Designing a minibinder against repair protein RecO

The target was the repair protein RecO from the Parcubacteria group.

Target sequence: MSFTNAFVLSYKNINEFDRRYSLLTRDFGKIEAVVKSILKSNSKLAGHLEPPSLCWVELIERGNSFQLTQALEQKNFSKLKKNQGALSLVLKLSDFINGFVGKDTDDEFFSIWDSFLDYLESHLIPGEILDFEFLEVQTELRFLKQLGFLPEVSDRDLDARFFDEYKIILGGNILAKSVFSEEIKKIALRFKDQAASYMA

Starting binder sequence: DLRKILIDFAKKAISLYEKNEKKARIKLKKVEGDNRITATAFKKGDTYKAYGLATSASGKFLRARATLKDGKLTAEVKAEL

Here is the predicted structure of the unmutated complex.
């Protein structure tokens, strides 16, 4: 029996009663977990596990997968769920995580996702305009760097302006809207395509 | 020769990962002259894979891909920028 914080990425019904959830966990990386009988009754678990959400979860290891037995909601991202553009972005990036992140990874993947969702939820307020393309690219680049698909660079290796943009995009904070160059966007897409091709 | 060094580093990453698969991946880093070299190895299905990256002093990127499946180890390298 194990406990961890987990972001709910997605789910699929496996039969009339059970669901399999895709979870980005702090301690076990990205895993699949089965919740038995969640569809059979009016379960509090179904509400707590509506993606996107952050839950404290109880897990039992079952061979190559997990059974989820308890969930305590930590964050439900209600503003995000009500904004069609933001939710679409989150679901698109959840598919990216499902494709690239595996089990038993360090907790930096969890931290990247936590920062992205917190930023998005806190900035869905009247009068603010979010650059969803920038947020998507920044988040993907941060995952790709952690996966080992972005090179290590320094200010002597690159044009100074490009290096400054690279550092800002890969920095720890998502606090400022930034216009990034077409050059860094092209490089980001190239590395993403190469990683996807090799990992498929 | 940077290309060969990068290929050899990617193969090394596979060899090290094959010996201990407890994590989802292993990452290696080194500096070779003025070049920064990394390699990441992981497993996809029954296949061990590695992805190597080098940044030369001129700012060009090189990529290596290595695969170990059924005892057969292959690798390639390509200039990216």
């Amino acid at each position: 029996m194990s406990f961890t914080n987990a972001f709910v990425l997605s789910y699929k019904n496996i039969n009339e009663f059970d669901r399999r959830y895709s979870l980005l966990t702090r301690d076990f990386g990205k895993i699949e977990a089965v919740v038995k009988s969640i569809l059979k009754s009016n379960s509090k678990l179904a509400g707590h596990l509506e993606p996107p959400s952050l839950c404290w979860v109880e897990l039992i290891e079952r061979g190559n997968s997990f059974q989820l037995t308890q969930a305590l909601e930590q964050k439900n991202f209600s503003k995000l769920k009500k904004n069609q553009g933001a939710l679409s972005l989150v679901l698109k990036l959840s598919d990216f995580i499902n494709g690239f992140v595996g089990k038993d990874t360090d907790d930096e993947f969890f931290s990247i996702w936590d920062s992205f969702l917190d930023y998005l939820e806190s900035h869905l307020i009247p009068g603010e305009i979010l650059d969803f393309e920038f947020l998507e690219v920044q988040t993907e680049l941060r995952f790709l760097k952690q996966l080992g698909f972005l090179p290590e660079v320094s200010d002597r290796d690159l044009d100074a302006r490009f290096f400054d943009e690279y550092k800002i995009i890969l920095g720890g904070n998502i606090l400022a809207k930034s216009v990034f160059s077409e050059e860094i966007k092209k490089i980001a897409l190239r590395f993403k395509d190469q990683a996807a091709s090799y990992m498929a | 020769d940077l290309r060969k060094i990068l290929i050899d580093f990617a193969k090394k990453a596979i060899s090290l990962y094959e010996k201990n698969e407890k994590k989802a991946r292993i990452k290696l880093k080194k500096v070779e002259g003025d070049n920064r070299i990394t390699a990441t190895a992981f497993k996809k299905g029954d296949t061990y894979k590695a992805y190597g990256l080098a940044t030369s002093a001129s700012g060009k990127f090189l990529r290596a891909r290595a695969t170990l499946k059924d005892g057969k180890l292959t690798a390639e390298v390509k200039a990216e920028l």

All structures and binding effects described here were computed rather than measured, and could be mistaken.

The first variant carried the binder edits R36G and R65E, which greatly weakened predicted affinity relative to the starting design. R36 had packed against target E152, hydrogen-bonded to S154 and formed a salt bridge with D157, although it lay near the like-charged R156. Binder R65, on strand 4, had touched target Q194 and Y198. The variant had no reliable pose, and the loss could not be assigned to either edit.

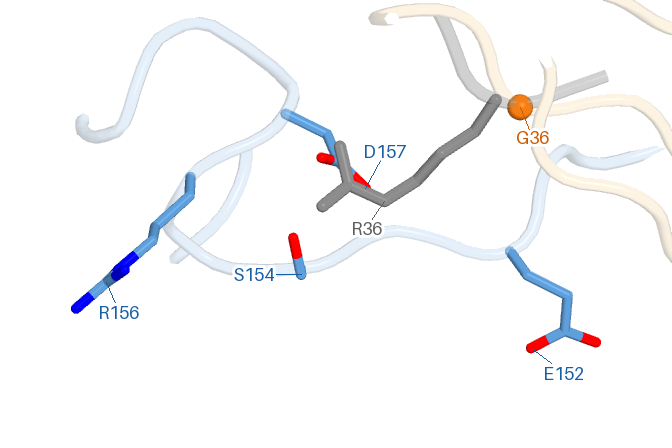
R36G is shown near target E152, S154, R156 and D157, with the old side chain gray, the new one orange and target residues blue. Here and below, any dashes link polar atoms that lie close in one sampled model; the text counts only contacts that most of the models share.

With A24F, A50T and R65H, predicted affinity fell far below that of the starting design. Binder A24 had rested against target G102 and K103, while the backbone of binder A50 hydrogen-bonded to target Y198. Larger side chains may have fitted poorly in place of these alanines, but the new contacts were uncertain.

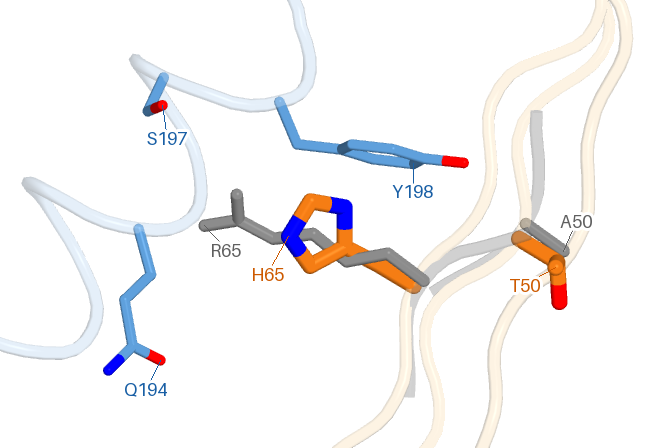
R65H and A50T are laid onto the earlier pose beside target Q194, S197 and Y198.

When F61R and E80P were made, modelled recognition of the target deteriorated sharply. Binder F61 had packed against target P151 and V153, and binder E80 had hydrogen-bonded to target Q194. No dependable pose emerged. Arginine plausibly put a charge against a nonpolar patch, and proline, which lacks a backbone hydrogen-bond donor, may have disturbed strand 6.

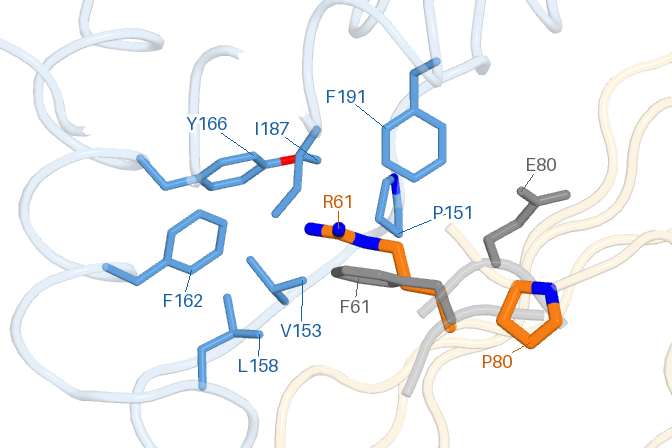
F61R and E80P are laid onto the earlier pose near target P151, V153, F162, I187 and F191.

In simulations of the complex, the K23R, R25F and G59A variant was predicted to bind less favorably than the starting design. The binder's loop residues K23 and G59 had only grazed the target, whereas R25, on strand 1, lay against target L147. A rigid ring may have been a poor substitute for the long, flexible arginine, though its placement was unresolved.

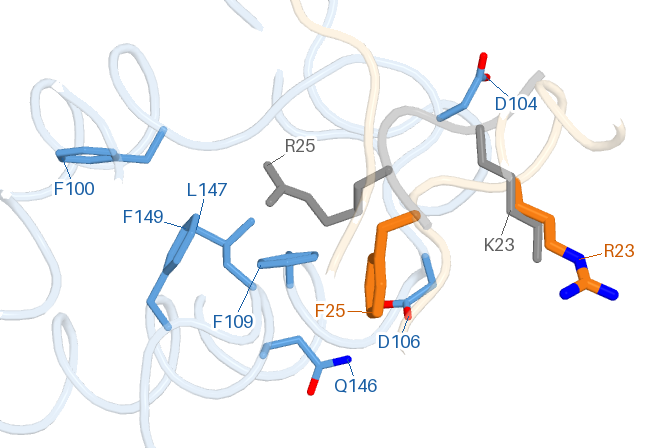
R25F and K23R are shown with target D104, D106, F109 and L147.

The edits F42Y and G59A weakened predicted affinity. Binder F42, on strand 2, had packed against target Y198 and M199. Tyrosine adds a hydroxyl that is costly to bury without a partner, a possible explanation that the uncertain pose could not confirm.

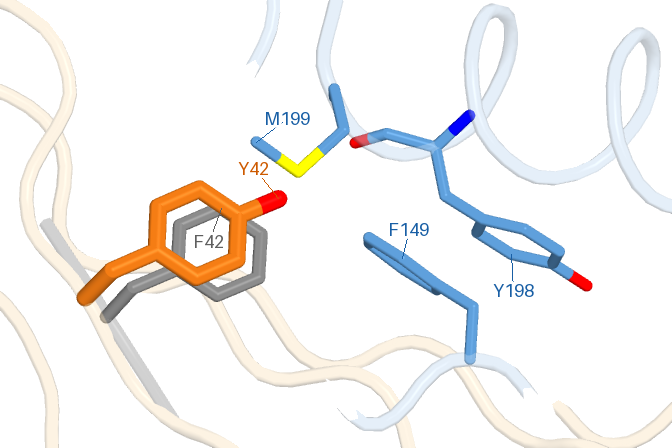
F42Y is shown beside target F149, Y198 and M199.

For K29Y with F42K, computed affinity was greatly diminished versus the starting design. The edits removed both the charge that had paired binder K29 with target E152 and the ring that had met target Y198 and M199. The binder could not be placed with confidence, and either loss might have been responsible.

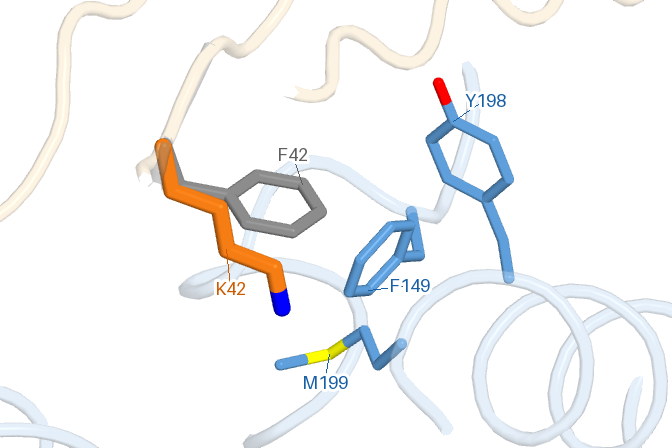
F42K is laid onto the earlier pose among target F149, Y198 and M199.

On making R36K and R65K, recognition of the target was predicted to deteriorate. Both edits preserved positive charge, but lysine is shorter than arginine and lacks its flat, hydrogen-bonding end group. Charge alone therefore seemed insufficient to replace the arginines near target S154 and Y198, although no trustworthy structure showed what had changed.

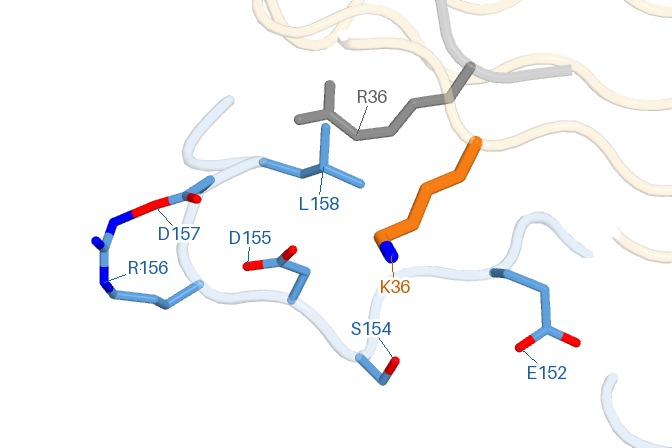
R36K is shown with target E152, S154, R156 and D157.

The D34W and L81F variant was computed to bind less favorably than the starting design. Both positions lay in binder loops at the rim of the interface, where D34 just reached target R156 and L81 brushed target R190. Such marginal contacts did not explain the result.

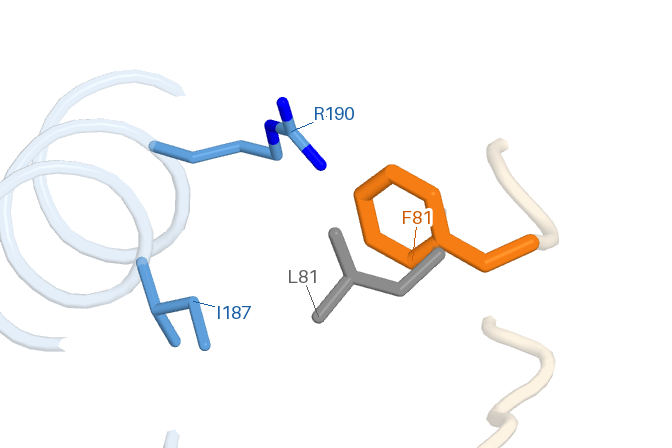
L81F is laid onto the earlier pose near target I187 and R190.

Together, K49M, Y51A and E80I lowered predicted affinity. On binder strand 3, K49 had hydrogen-bonded to the target backbone at Y198 and A200, and Y51 had packed against target F149 and Y198. Binder Y51 and E80 had also hydrogen-bonded to target Q194. None of the new side chains could form such bonds, and alanine offered little packing surface, but without a firm pose the decisive loss remained unknown.

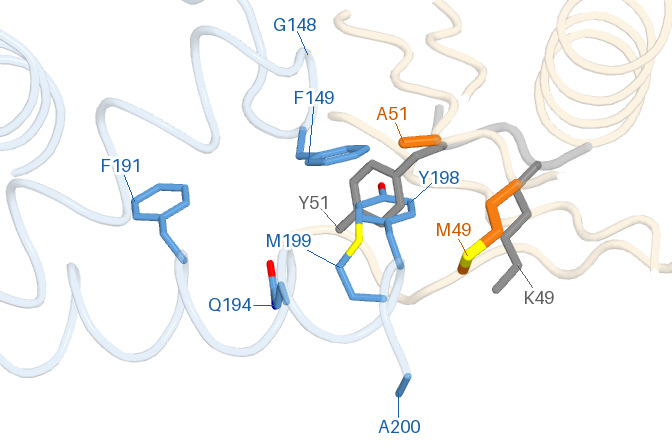
Y51A and K49M are shown with target F149, Q194, Y198 and A200.

With K27R, R36E and A50D, computed affinity dropped far below that of the starting design. Binder K27 had hydrogen-bonded to the backbone of target Q146, binder R36 had faced the target loop around S154, and binder A50 had made its backbone bond to target Y198. Aspartate generally suits strands poorly and may have unsettled strand 3, but the model was too uncertain to tell.

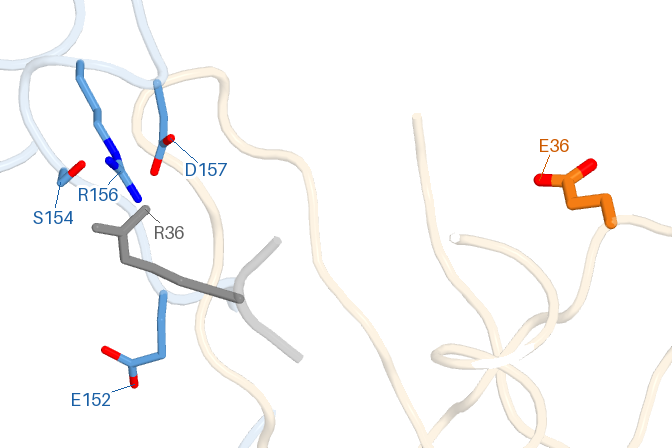
R36E is laid onto the earlier pose beside target E152, S154, R156 and D157.

When K23R, A50P and F61Y were introduced, modelled recognition worsened. Proline could have distorted the binder backbone beside target Y198, and tyrosine could have brought a hydroxyl against the nonpolar target residues P151 and V153. No convincing pose distinguished these possibilities. The starting design remained the best design so far.

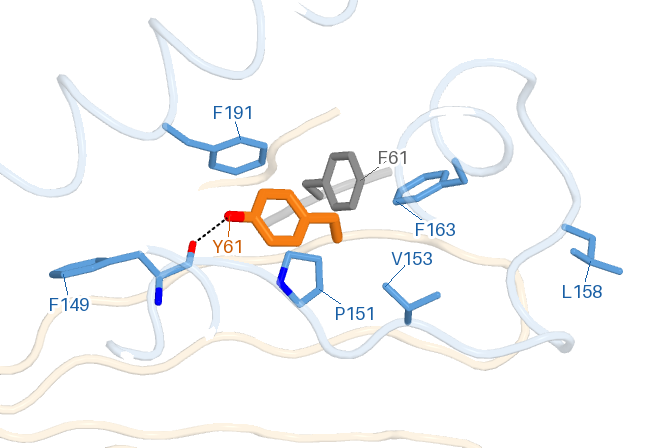
F61Y is shown with target P151, V153, L158 and F163.

In simulations, the Y51I and L53F variant was predicted to bind far more favorably than the starting design. On binder strand 3, I51 kept the packing against target F149 and Y198 while giving up the hydrogen bond to Q194. Binder F53 covered target F149, L150 and P151, as leucine had. Nearby, binder T40 gained contact with target G148, and binder F42 with target F149, although the salt bridge to target D157 and binder A50's backbone bond were lost. A broader ring beside a strand-favoring isoleucine probably fitted this hydrophobic patch better, but neither edit was tested alone. Both were carried forward.

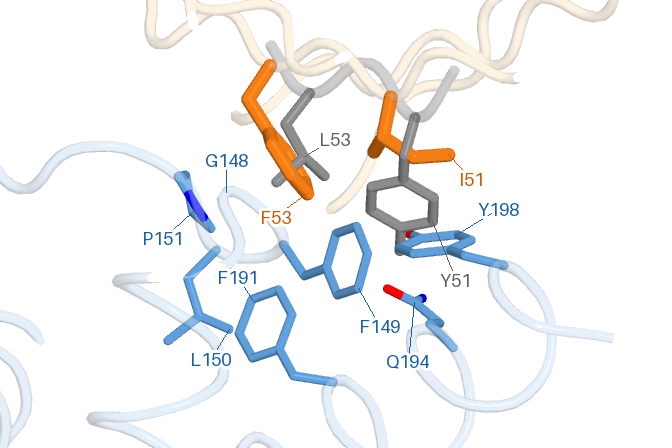
L53F and Y51I are shown against target F149, L150, P151, Q194 and Y198.

Added to this design, R25K, A57E and E80S greatly weakened predicted affinity. In the best design so far, binder R25 formed a salt bridge with target D104 and packed against F109 and L147. Binder E80 paired with target R190 and hydrogen-bonded to Q194, while binder A57 scarcely met the target. The shorter lysine and the uncharged serine may have failed to maintain those pairings, though the variant's own contacts could not be established.

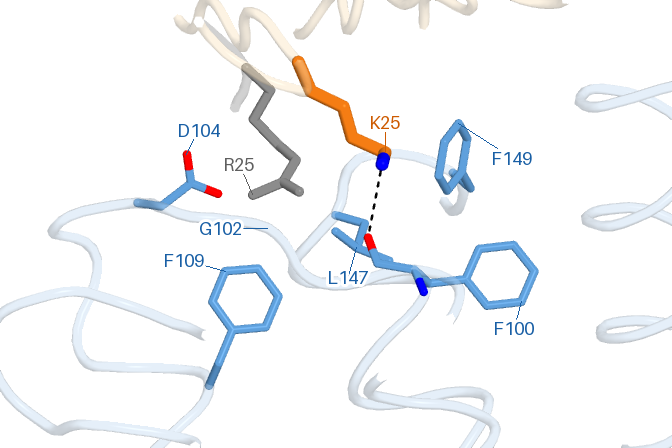
R25K is shown near target D104, F109 and L147.

For F42I, K44H and R63G, computed affinity was much lower than in the best design so far. Binder F42 had nestled among target F149, Y198 and M199, binder K44 had hydrogen-bonded to the backbone of target M199, and binder R63 to target Q194 and Y198. All three edits shortened side chains facing the same target helix and plausibly loosened the hold on it. No reliable pose was obtained.

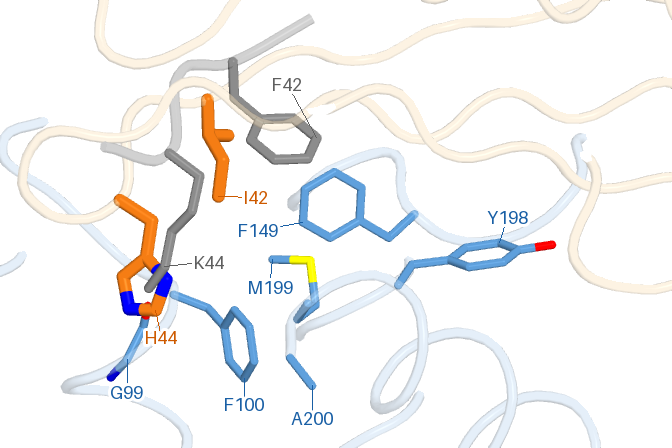
F42I and K44H are shown with target F149, Y198, M199 and A200.

With R36D, R65P and L81F, recognition of the target was predicted to improve. Where binder R36 had sat close to a like charge, D36 formed a salt bridge with target R156 and a hydrogen bond to S154. Binder F81 reached target F162 and I187, whereas leucine had made no lasting contact. Binder P65 gave up arginine's contacts with target S197 and Y198, which suggested they were dispensable here.

All three edits were carried forward, though their contributions could not be separated. L81F and the similarly acidic R36E had each appeared in variants predicted to bind less well, so the accompanying edits, or side-chain length at position 36, probably mattered.

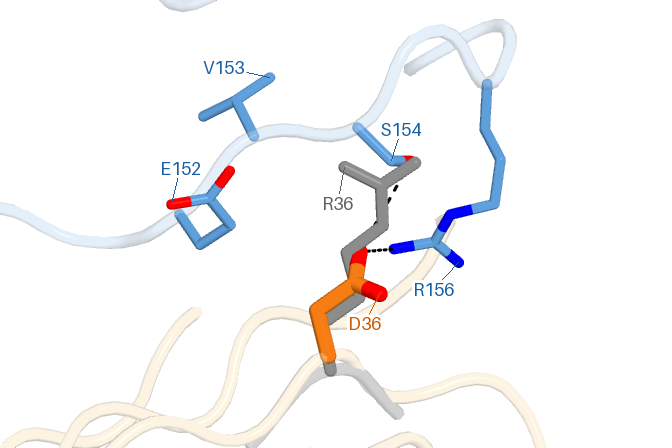
R36D is shown with target E152, V153, S154 and R156.

The F42I and S56D variant was predicted to bind far less favorably than the best design so far. Binder I42 still touched target F149 and M199 but no longer reached Y198, and binder K44 lost its hold on target M199. Binder S56 had only skimmed target R156 and L158, and D56 made no persistent contact. Loss of the ring seemed the likelier cause, since every variant replacing F42 had fared worse, although always alongside other edits.

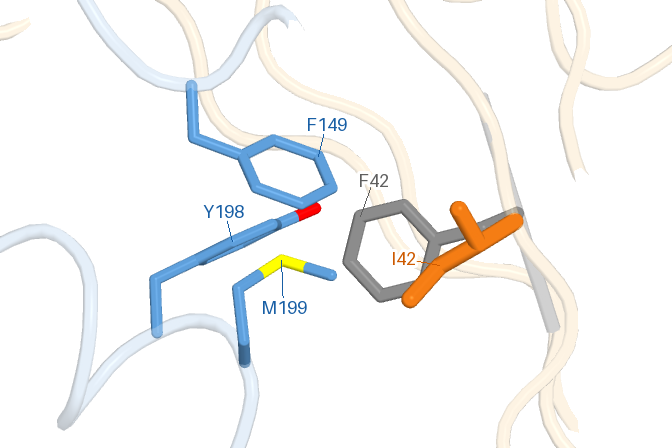
F42I is shown beside target F149, Y198 and M199.

The edits F53W, S58D and G59A improved predicted affinity and were kept. Binder W53 retained the packing against target F149, L150 and P151, extended it to F191, and hydrogen-bonded to the backbone of F149. Tryptophan's larger ring system and its NH donor appeared to suit a hydrophobic site edged by backbone. Binder loop positions 58 and 59 went from glancing contacts to no steady ones, but an indirect contribution remained possible. Binder F61 gained packing against target V153 and F162, and binder F81 against target F191. Meanwhile, binder I51 lost contact with target F149, and binder T55 lost its hydrogen bonds to target E152 and R156.

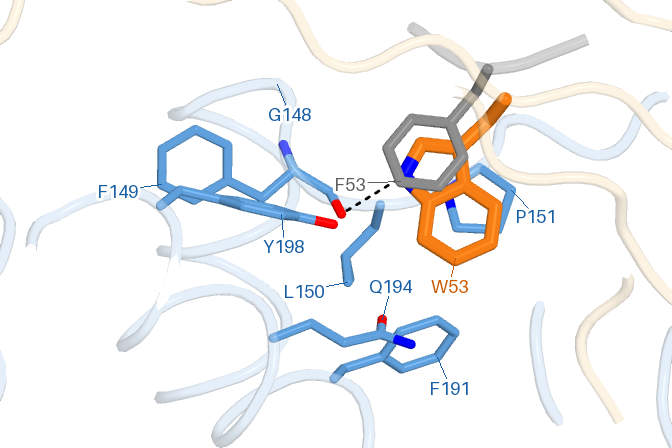
F53W is shown among target F149, L150, P151 and F191.

This last variant was the best design overall and was predicted to bind far better than the starting design, with a confidently modelled interface. It carried R36D, Y51I, L53W, S58D, G59A, R65P and L81F.

Final binder sequence: DLRKILIDFAKKAISLYEKNEKKARIKLKKVEGDNDITATAFKKGDTYKAIGWATSADAKFLRAPATLKDGKLTAEVKAEF

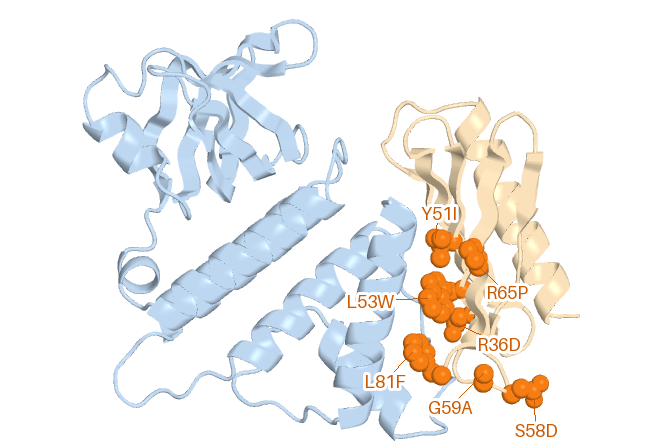
The whole final complex is shown with the target pale blue, the binder pale orange and side chains that differ from the start as orange spheres.

The predictions favored a binder that presented a hydrophobic, largely aromatic face to this target. At its center were tryptophan at position 53, against target F149 to P151 and F191, phenylalanine at 42, against target F149, and isoleucine at 51, against target Y198. Phenylalanine at binder position 61 extended that face over target P151, V153, F162 and F163, and another at 81 covered target I187 and F191.

Around this core, the predictions favored complementary charges: binder D36 for target R156, binder R25 for target D104, binder E80 for target R190 and binder K60 for target E183. Long hydrogen-bond donors at binder positions 44, 49 and 63 engaged target Y198 and M199. Changes to avoid, with the caution that each was tried only alongside other edits, included replacing binder F42, adding polarity at 61, exchanging R25 or E80, and putting threonine, aspartate or proline in place of A50.